Client: My target is a serine protease from Rhodobacterales: MKIVLTLFLLAFASLSHAQGLRLFSLGALSDGEDWQAVGRIDIAGEAFCTGALIAPDLVLTAAHCLYDPATRQPVALDQLQFKAGWRNGRASAYRYVSAAVHHPAYVFEASPGPERVSVDIALLRLQVPIEDPGIEPFAVDHEPGTGDRVGVVSYAHGRNDAPSVQEMCSVLARQQGMLMMNCAVDFGSSGSPVFSFSSGRPRIVSVVSSKAKANGQDVSLGVALHSALDDLRARIGNPQGTSQSLGGTSAKFVRP

The starting design is a 64-residue minibinder: SEADKIGIPPFLLPFPDGKKRLSFMFAFEDKDGEPALEILILDEEQVENAEDRVKALIEEILAQ

How does it sit?

Consultant: It uses three strands. On the first, Phe11 meets the target's Pro114, Leu13 and Phe15 cover its Ala173 and Met180, and Pro14 lies against its Arg174 and Gln175. On the second, Met25 and Ala27 rest on the target loop around Pro112. The third, carrying Leu37, Ile39 and Ile41, makes backbone hydrogen bonds to the target's Lys213 and Asn215. Every structure and effect we discuss is a prediction, with no binding measurements behind it.

Client: What do Phe11Val and Ile39Asn do together?

Consultant: Computed binding goes down sharply, and the variant cannot be reliably placed. Phe11 had touched the target's Pro114, and Ile39 its Ala212, Ala214 and Leu221. Shrinking one side chain and putting a polar amide on that nonpolar patch could each hurt.

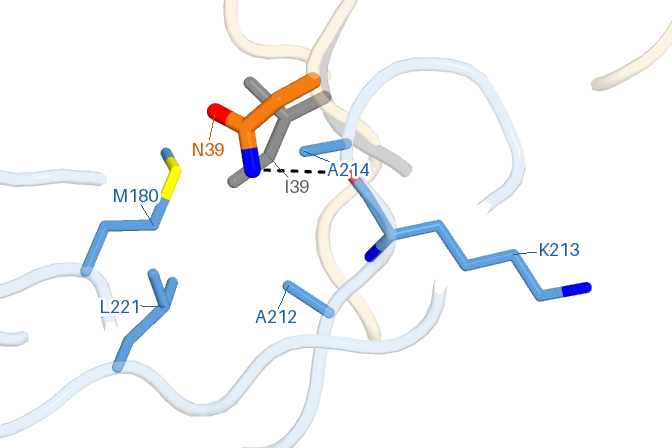
Ile39Asn near target Ala212, Ala214 and Leu221, with the old side chain gray, the new one orange and target residues blue. Each close-up shows one of several predicted models, with close polar atoms joined by dashes; the text follows the consensus of the predictions, so the two can differ.

Client: And Leu13Gln with Phe15Asp?

Consultant: Again computed binding falls a long way, with no dependable pose. Both original residues covered the target's Ala173 and Met180. Burying an amide and a charge there would probably cost their interactions with water for little return.

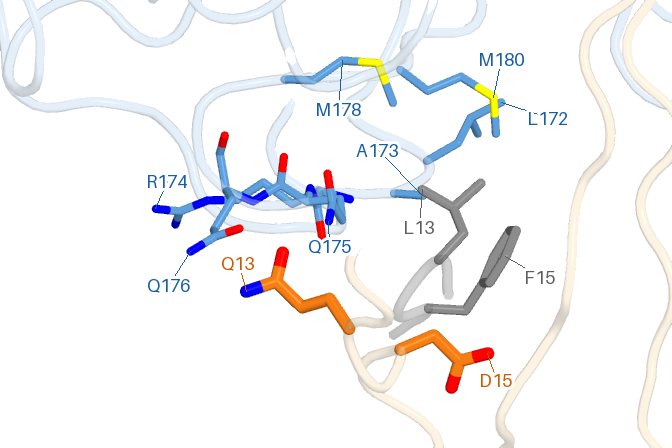
Leu13Gln and Phe15Asp, overlaid on the earlier pose, beside target Ala173 and Met180.

Client: What about Pro14Gln and Pro16Thr?

Consultant: They send computed binding far down. The prolines had rested on the target's Arg174, Gln175 and Thr146, and now the binder's placement is uncertain. Lost rigidity or added polarity may matter, but neither mutation can be singled out.

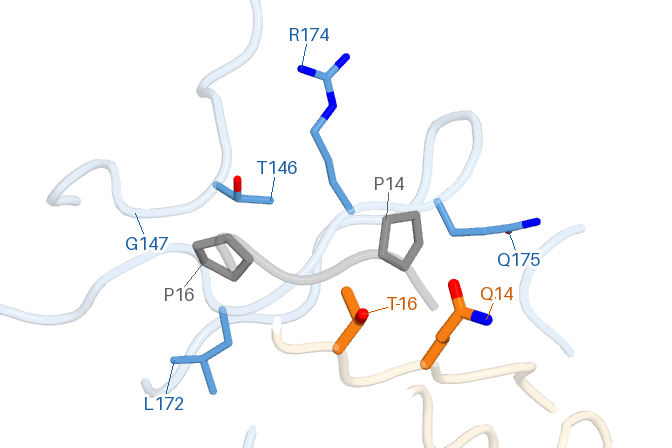
Pro14Gln and Pro16Thr, overlaid on the earlier pose, near target Thr146, Arg174 and Gln175.

Client: How do Pro35Ala and Glu38Ala fare?

Consultant: Computed binding goes down. Position 35 has no lasting contact either way, position 38 still only grazes the target's Lys213, and Ile41 even gains packing against target Asn215. The contacts don't explain the drop.

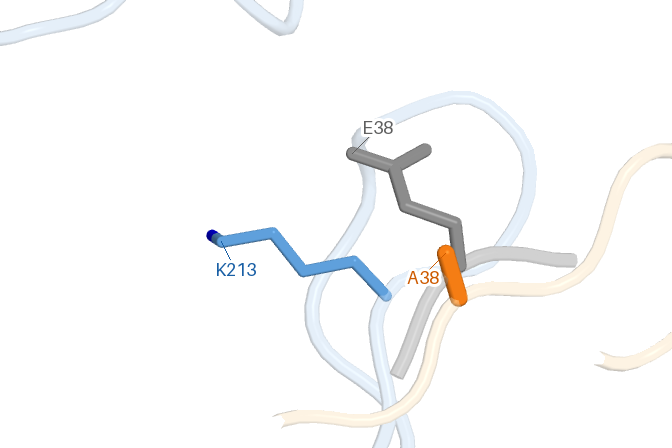
Glu38Ala beside target Lys213, with the old binder overlaid on the new pose.

Client: Suppose we make Phe15Leu and Pro16Ala.

Consultant: Computed binding holds about level, so the start remains the best design so far. Leu15 merely brushes the target's Leu172 and Ala173 and doesn't reach Met180, while Ala16 skims its Thr146 and Leu172. Lighter contact seems tolerable with these smaller nonpolar residues.

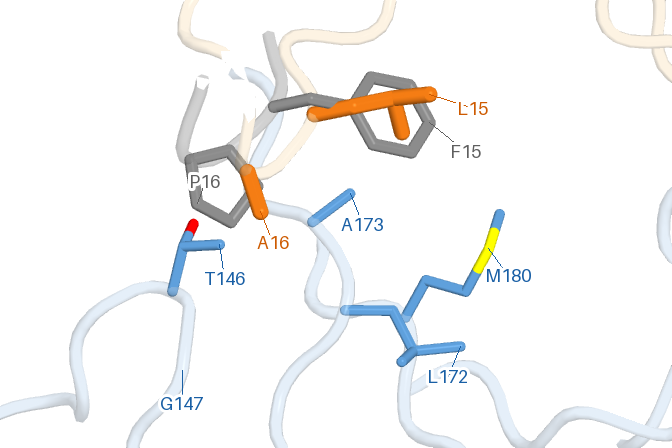
Phe15Leu and Pro16Ala near target Thr146, Leu172, Ala173 and Met180.

Client: What does Pro14Leu do alone?

Consultant: Computed binding goes up, making this the best design so far. Leu14 gives up contact with the target's Gln175 but stays against Arg174 and adds a backbone hydrogen bond to it. Proline has no backbone NH and restricts the chain's shape, so replacing it probably lets the strands pair better.

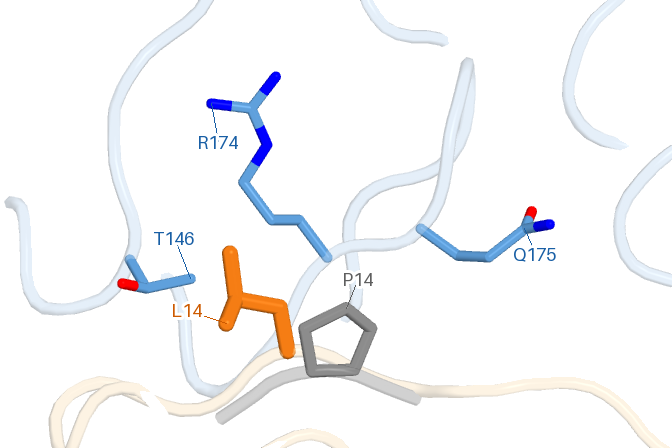
Pro14Leu beside target Arg174 and Gln175.

Client: Keeping Leu14, what about Phe15Leu with Met25Val?

Consultant: That pair brings computed binding down. Leu15 makes only glancing contacts, and Val25 trades the target's Leu221 for Pro114. Leu13 also loses target Met180, while Ile39 shifts from target Ala212 to Met180. Since Leu15 was tolerated earlier, the short, branched valine is a suspect, though it isn't tested alone.

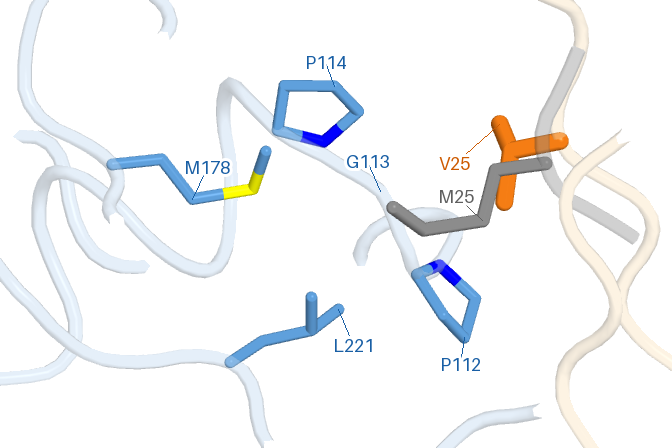
Met25Val near target Gly113, Pro114 and Leu221.

Client: And Phe11Trp with Met25Leu?

Consultant: Computed binding drops steeply. Trp11 keeps the target's Pro114 and adds Gln175 and Met178, but Leu25 loses target Leu221 and Ile41 loses target Met180. The bulky ring may displace its neighbours, or leucine may lack methionine's flexible reach.

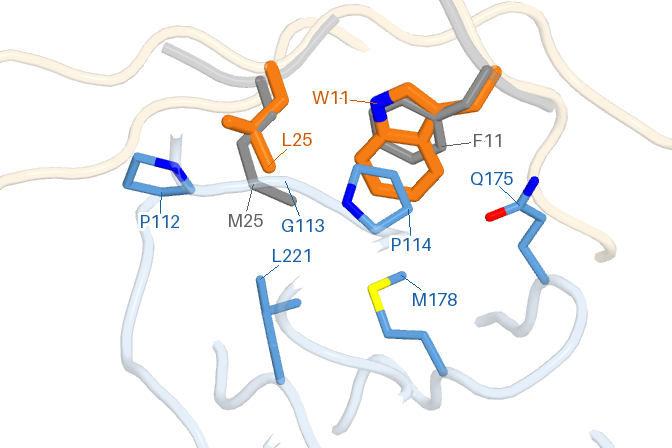
Met25Leu and Phe11Trp among target Gly113, Pro114, Gln175, Met178 and Leu221.

Client: What happens with Leu12Glu and Phe26Leu?

Consultant: Computed binding goes up, and both mutations are carried forward. The contacts offer little explanation: position 12 still just brushes the target's Arg174 and Gln175, position 26 makes no consistent contact, and Leu14 loses its packing on Arg174. Glutamate might be drawn to that arginine's positive charge, or Leu26 might suit the binder's fold.

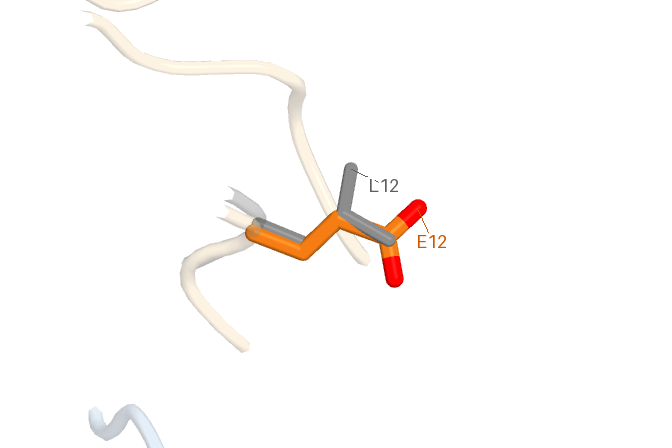
Leu12Glu, with no target residue close enough to be drawn.

Client: How about Phe15Tyr and Leu37Gly?

Consultant: There is a large fall in computed binding. Tyr15 keeps the target's Ala173 but loses Met180. Gly37 adds a backbone hydrogen bond to target Lys211, and Met25 gains target Leu221, but Leu37's packing on Ala212 is gone. Glycine may loosen the strand, and tyrosine's hydroxyl may sit poorly on a nonpolar surface.

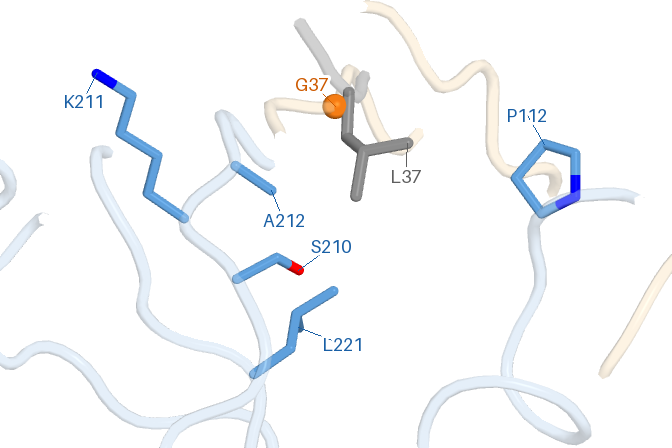
Leu37Gly near target Lys211 and Ala212.

Client: What does Glu12Met change?

Consultant: Computed binding is essentially unchanged, so Glu12 stays. Methionine grazes the same target residues, Arg174 and Gln175, and Leu14 regains its packing on Arg174. A neutral residue doing as well weakens the idea that charge drove the earlier gain.

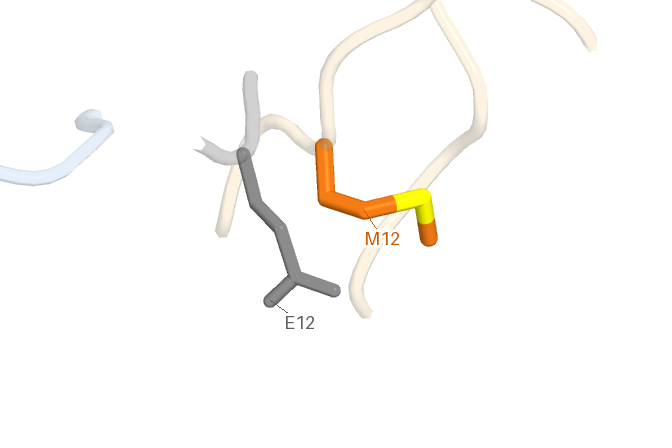
Glu12Met, with no target residue near enough to show.

Client: And Pro9Thr with Gln64Arg?

Consultant: Up goes computed binding, and this becomes the best design so far. Thr9 settles against the target's Pro114, where proline had no stable contact, and Leu14 again rests on target Arg174. Position 64 has no regular partner before or after. That makes Thr9 the likelier contributor, although the pair doesn't prove it.

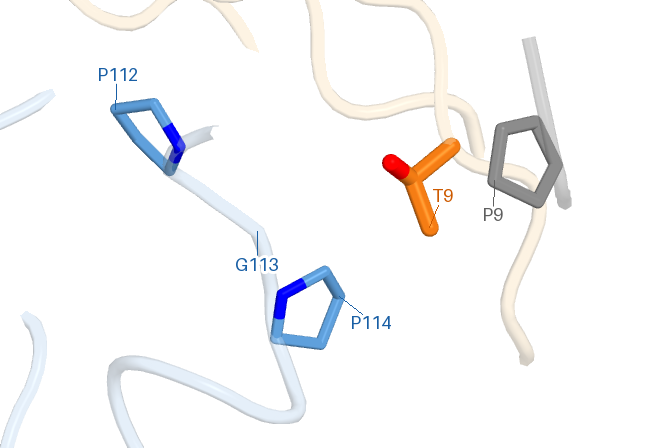
Pro9Thr beside target Pro112, Gly113 and Pro114.

Client: From there, what do Leu13Ser and Ile39Leu do?

Consultant: Computed binding goes down. Leu13 lay firmly on the target's Ala173, Arg174 and Met180, which small, polar serine hardly reaches, and Leu14 loses its packing too. Leu39 keeps its backbone hydrogen bonds but exchanges target Ala212 for Met180. Lost nonpolar cover at 13 is a plausible cause, as is the altered shape at 39.

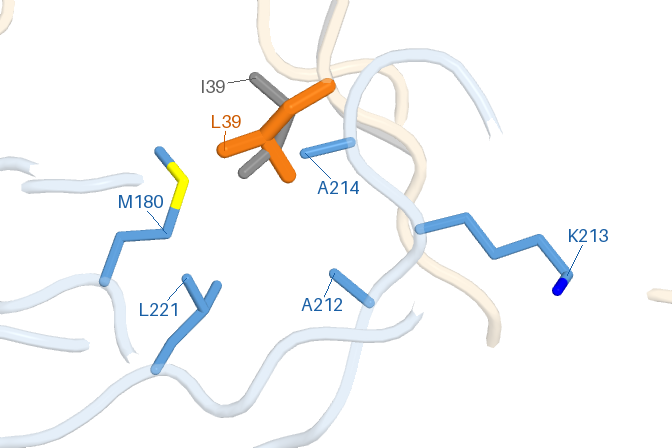
Ile39Leu among target Met180, Ala212, Ala214 and Leu221.

Client: What about Phe15Ile by itself?

Consultant: Computed binding plunges. Phenylalanine covered the target's Ala173 and Met180, and with isoleucine no trustworthy pose emerges. Leucine was tolerated in an earlier variant, so shape probably matters: isoleucine branches right beside the backbone, where there may be little room.

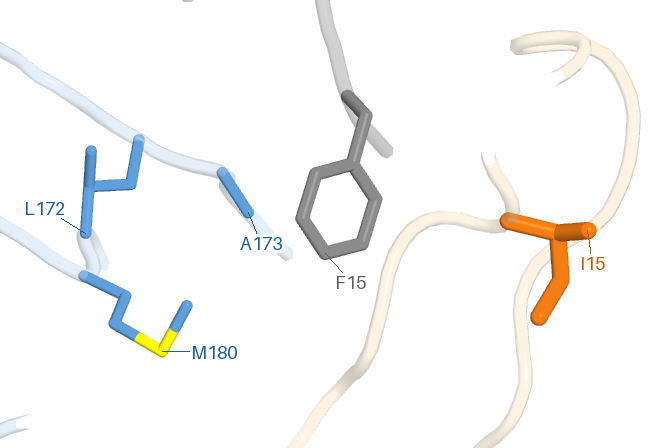
Phe15Ile, overlaid on the earlier pose, near target Leu172, Ala173 and Met180.

Client: And Leu13Tyr with Ala27Ile?

Consultant: Computed binding goes down a great deal. Tyr13 keeps leucine's partners and adds the target's Gln175 and Met178, while Ile27 meets target Pro112 as alanine did. The contacts alone don't account for this, though either larger side chain could crowd the interface.

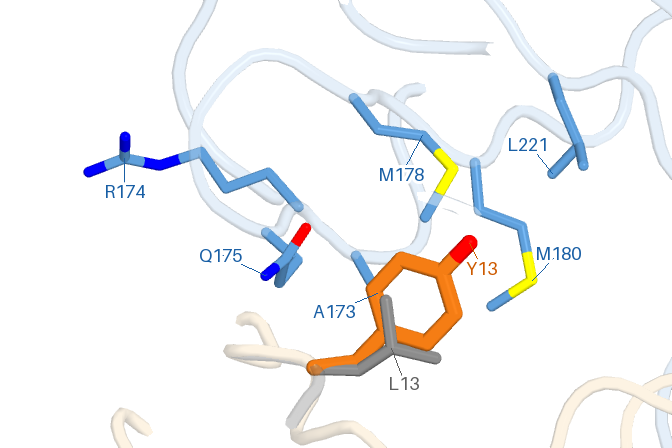
Leu13Tyr among target Ala173, Arg174, Gln175, Met178 and Met180.

Client: What does Pro16Ala do on its own?

Consultant: Computed binding stays about the same, and Pro16 is kept. Alanine rests on the target's Thr146 just as proline does, suggesting the ring isn't essential here.

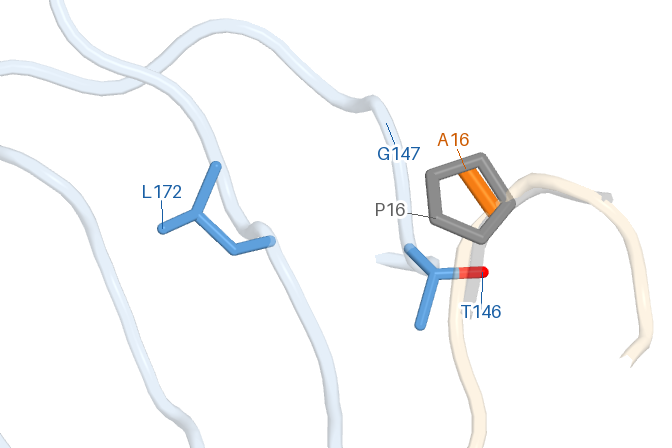
Pro16Ala near target Thr146, Gly147 and Leu172.

Client: Which design is best overall?

Consultant: The one carrying Pro9Thr, Leu12Glu, Pro14Leu, Phe26Leu and Gln64Arg. Its computed binding is far above the start's, and its interface is predicted with confidence.

Its sequence is: SEADKIGITPFELLFPDGKKRLSFMLAFEDKDGEPALEILILDEEQVENAEDRVKALIEEILAR

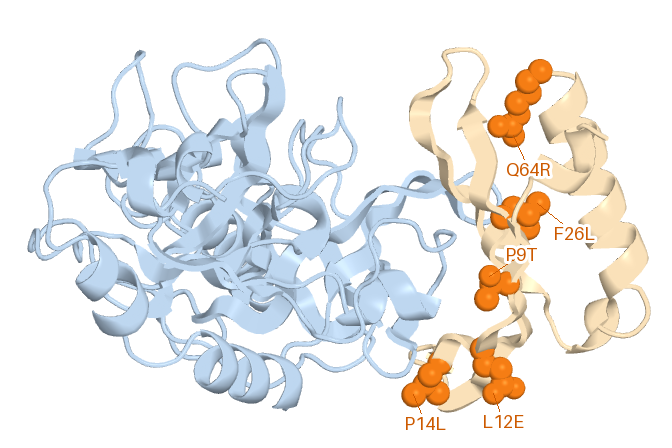
The whole final complex, with the target pale blue, the binder pale orange and side chains that differ from the start as orange spheres.

Client: So what does this target want from a binder?

Consultant: The predictions favor backbone pairing with two target strands, supported by closely fitting nonpolar side chains. Binder position 14 pairs with target Arg174 when leucine replaces proline, the only gain traced to a single mutation. Positions 37, 39 and 41 bond along the target's Lys213 and Asn215.

Around those bonds, they favor Leu13 and Phe15 over the target's Ala173 and Met180, Leu37 on its Ala212, and Ile39 on its Ala212, Ala214 and Leu221. Thr9, Phe11, flexible Met25 and small Ala27 cover the target loop from Pro112 to Pro114. There is some freedom at 12, which accepts glutamate or methionine, and at 16, which accepts proline or alanine.

They argue most directly against isoleucine at 15. With less certainty, because the mutations came in pairs, they disfavor polar residues at 13, 15 and 39, glycine at 37, branched replacements for Met25, resizing Phe11, and extra bulk at 13 or 27. Touching more of the target does not by itself raise computed binding.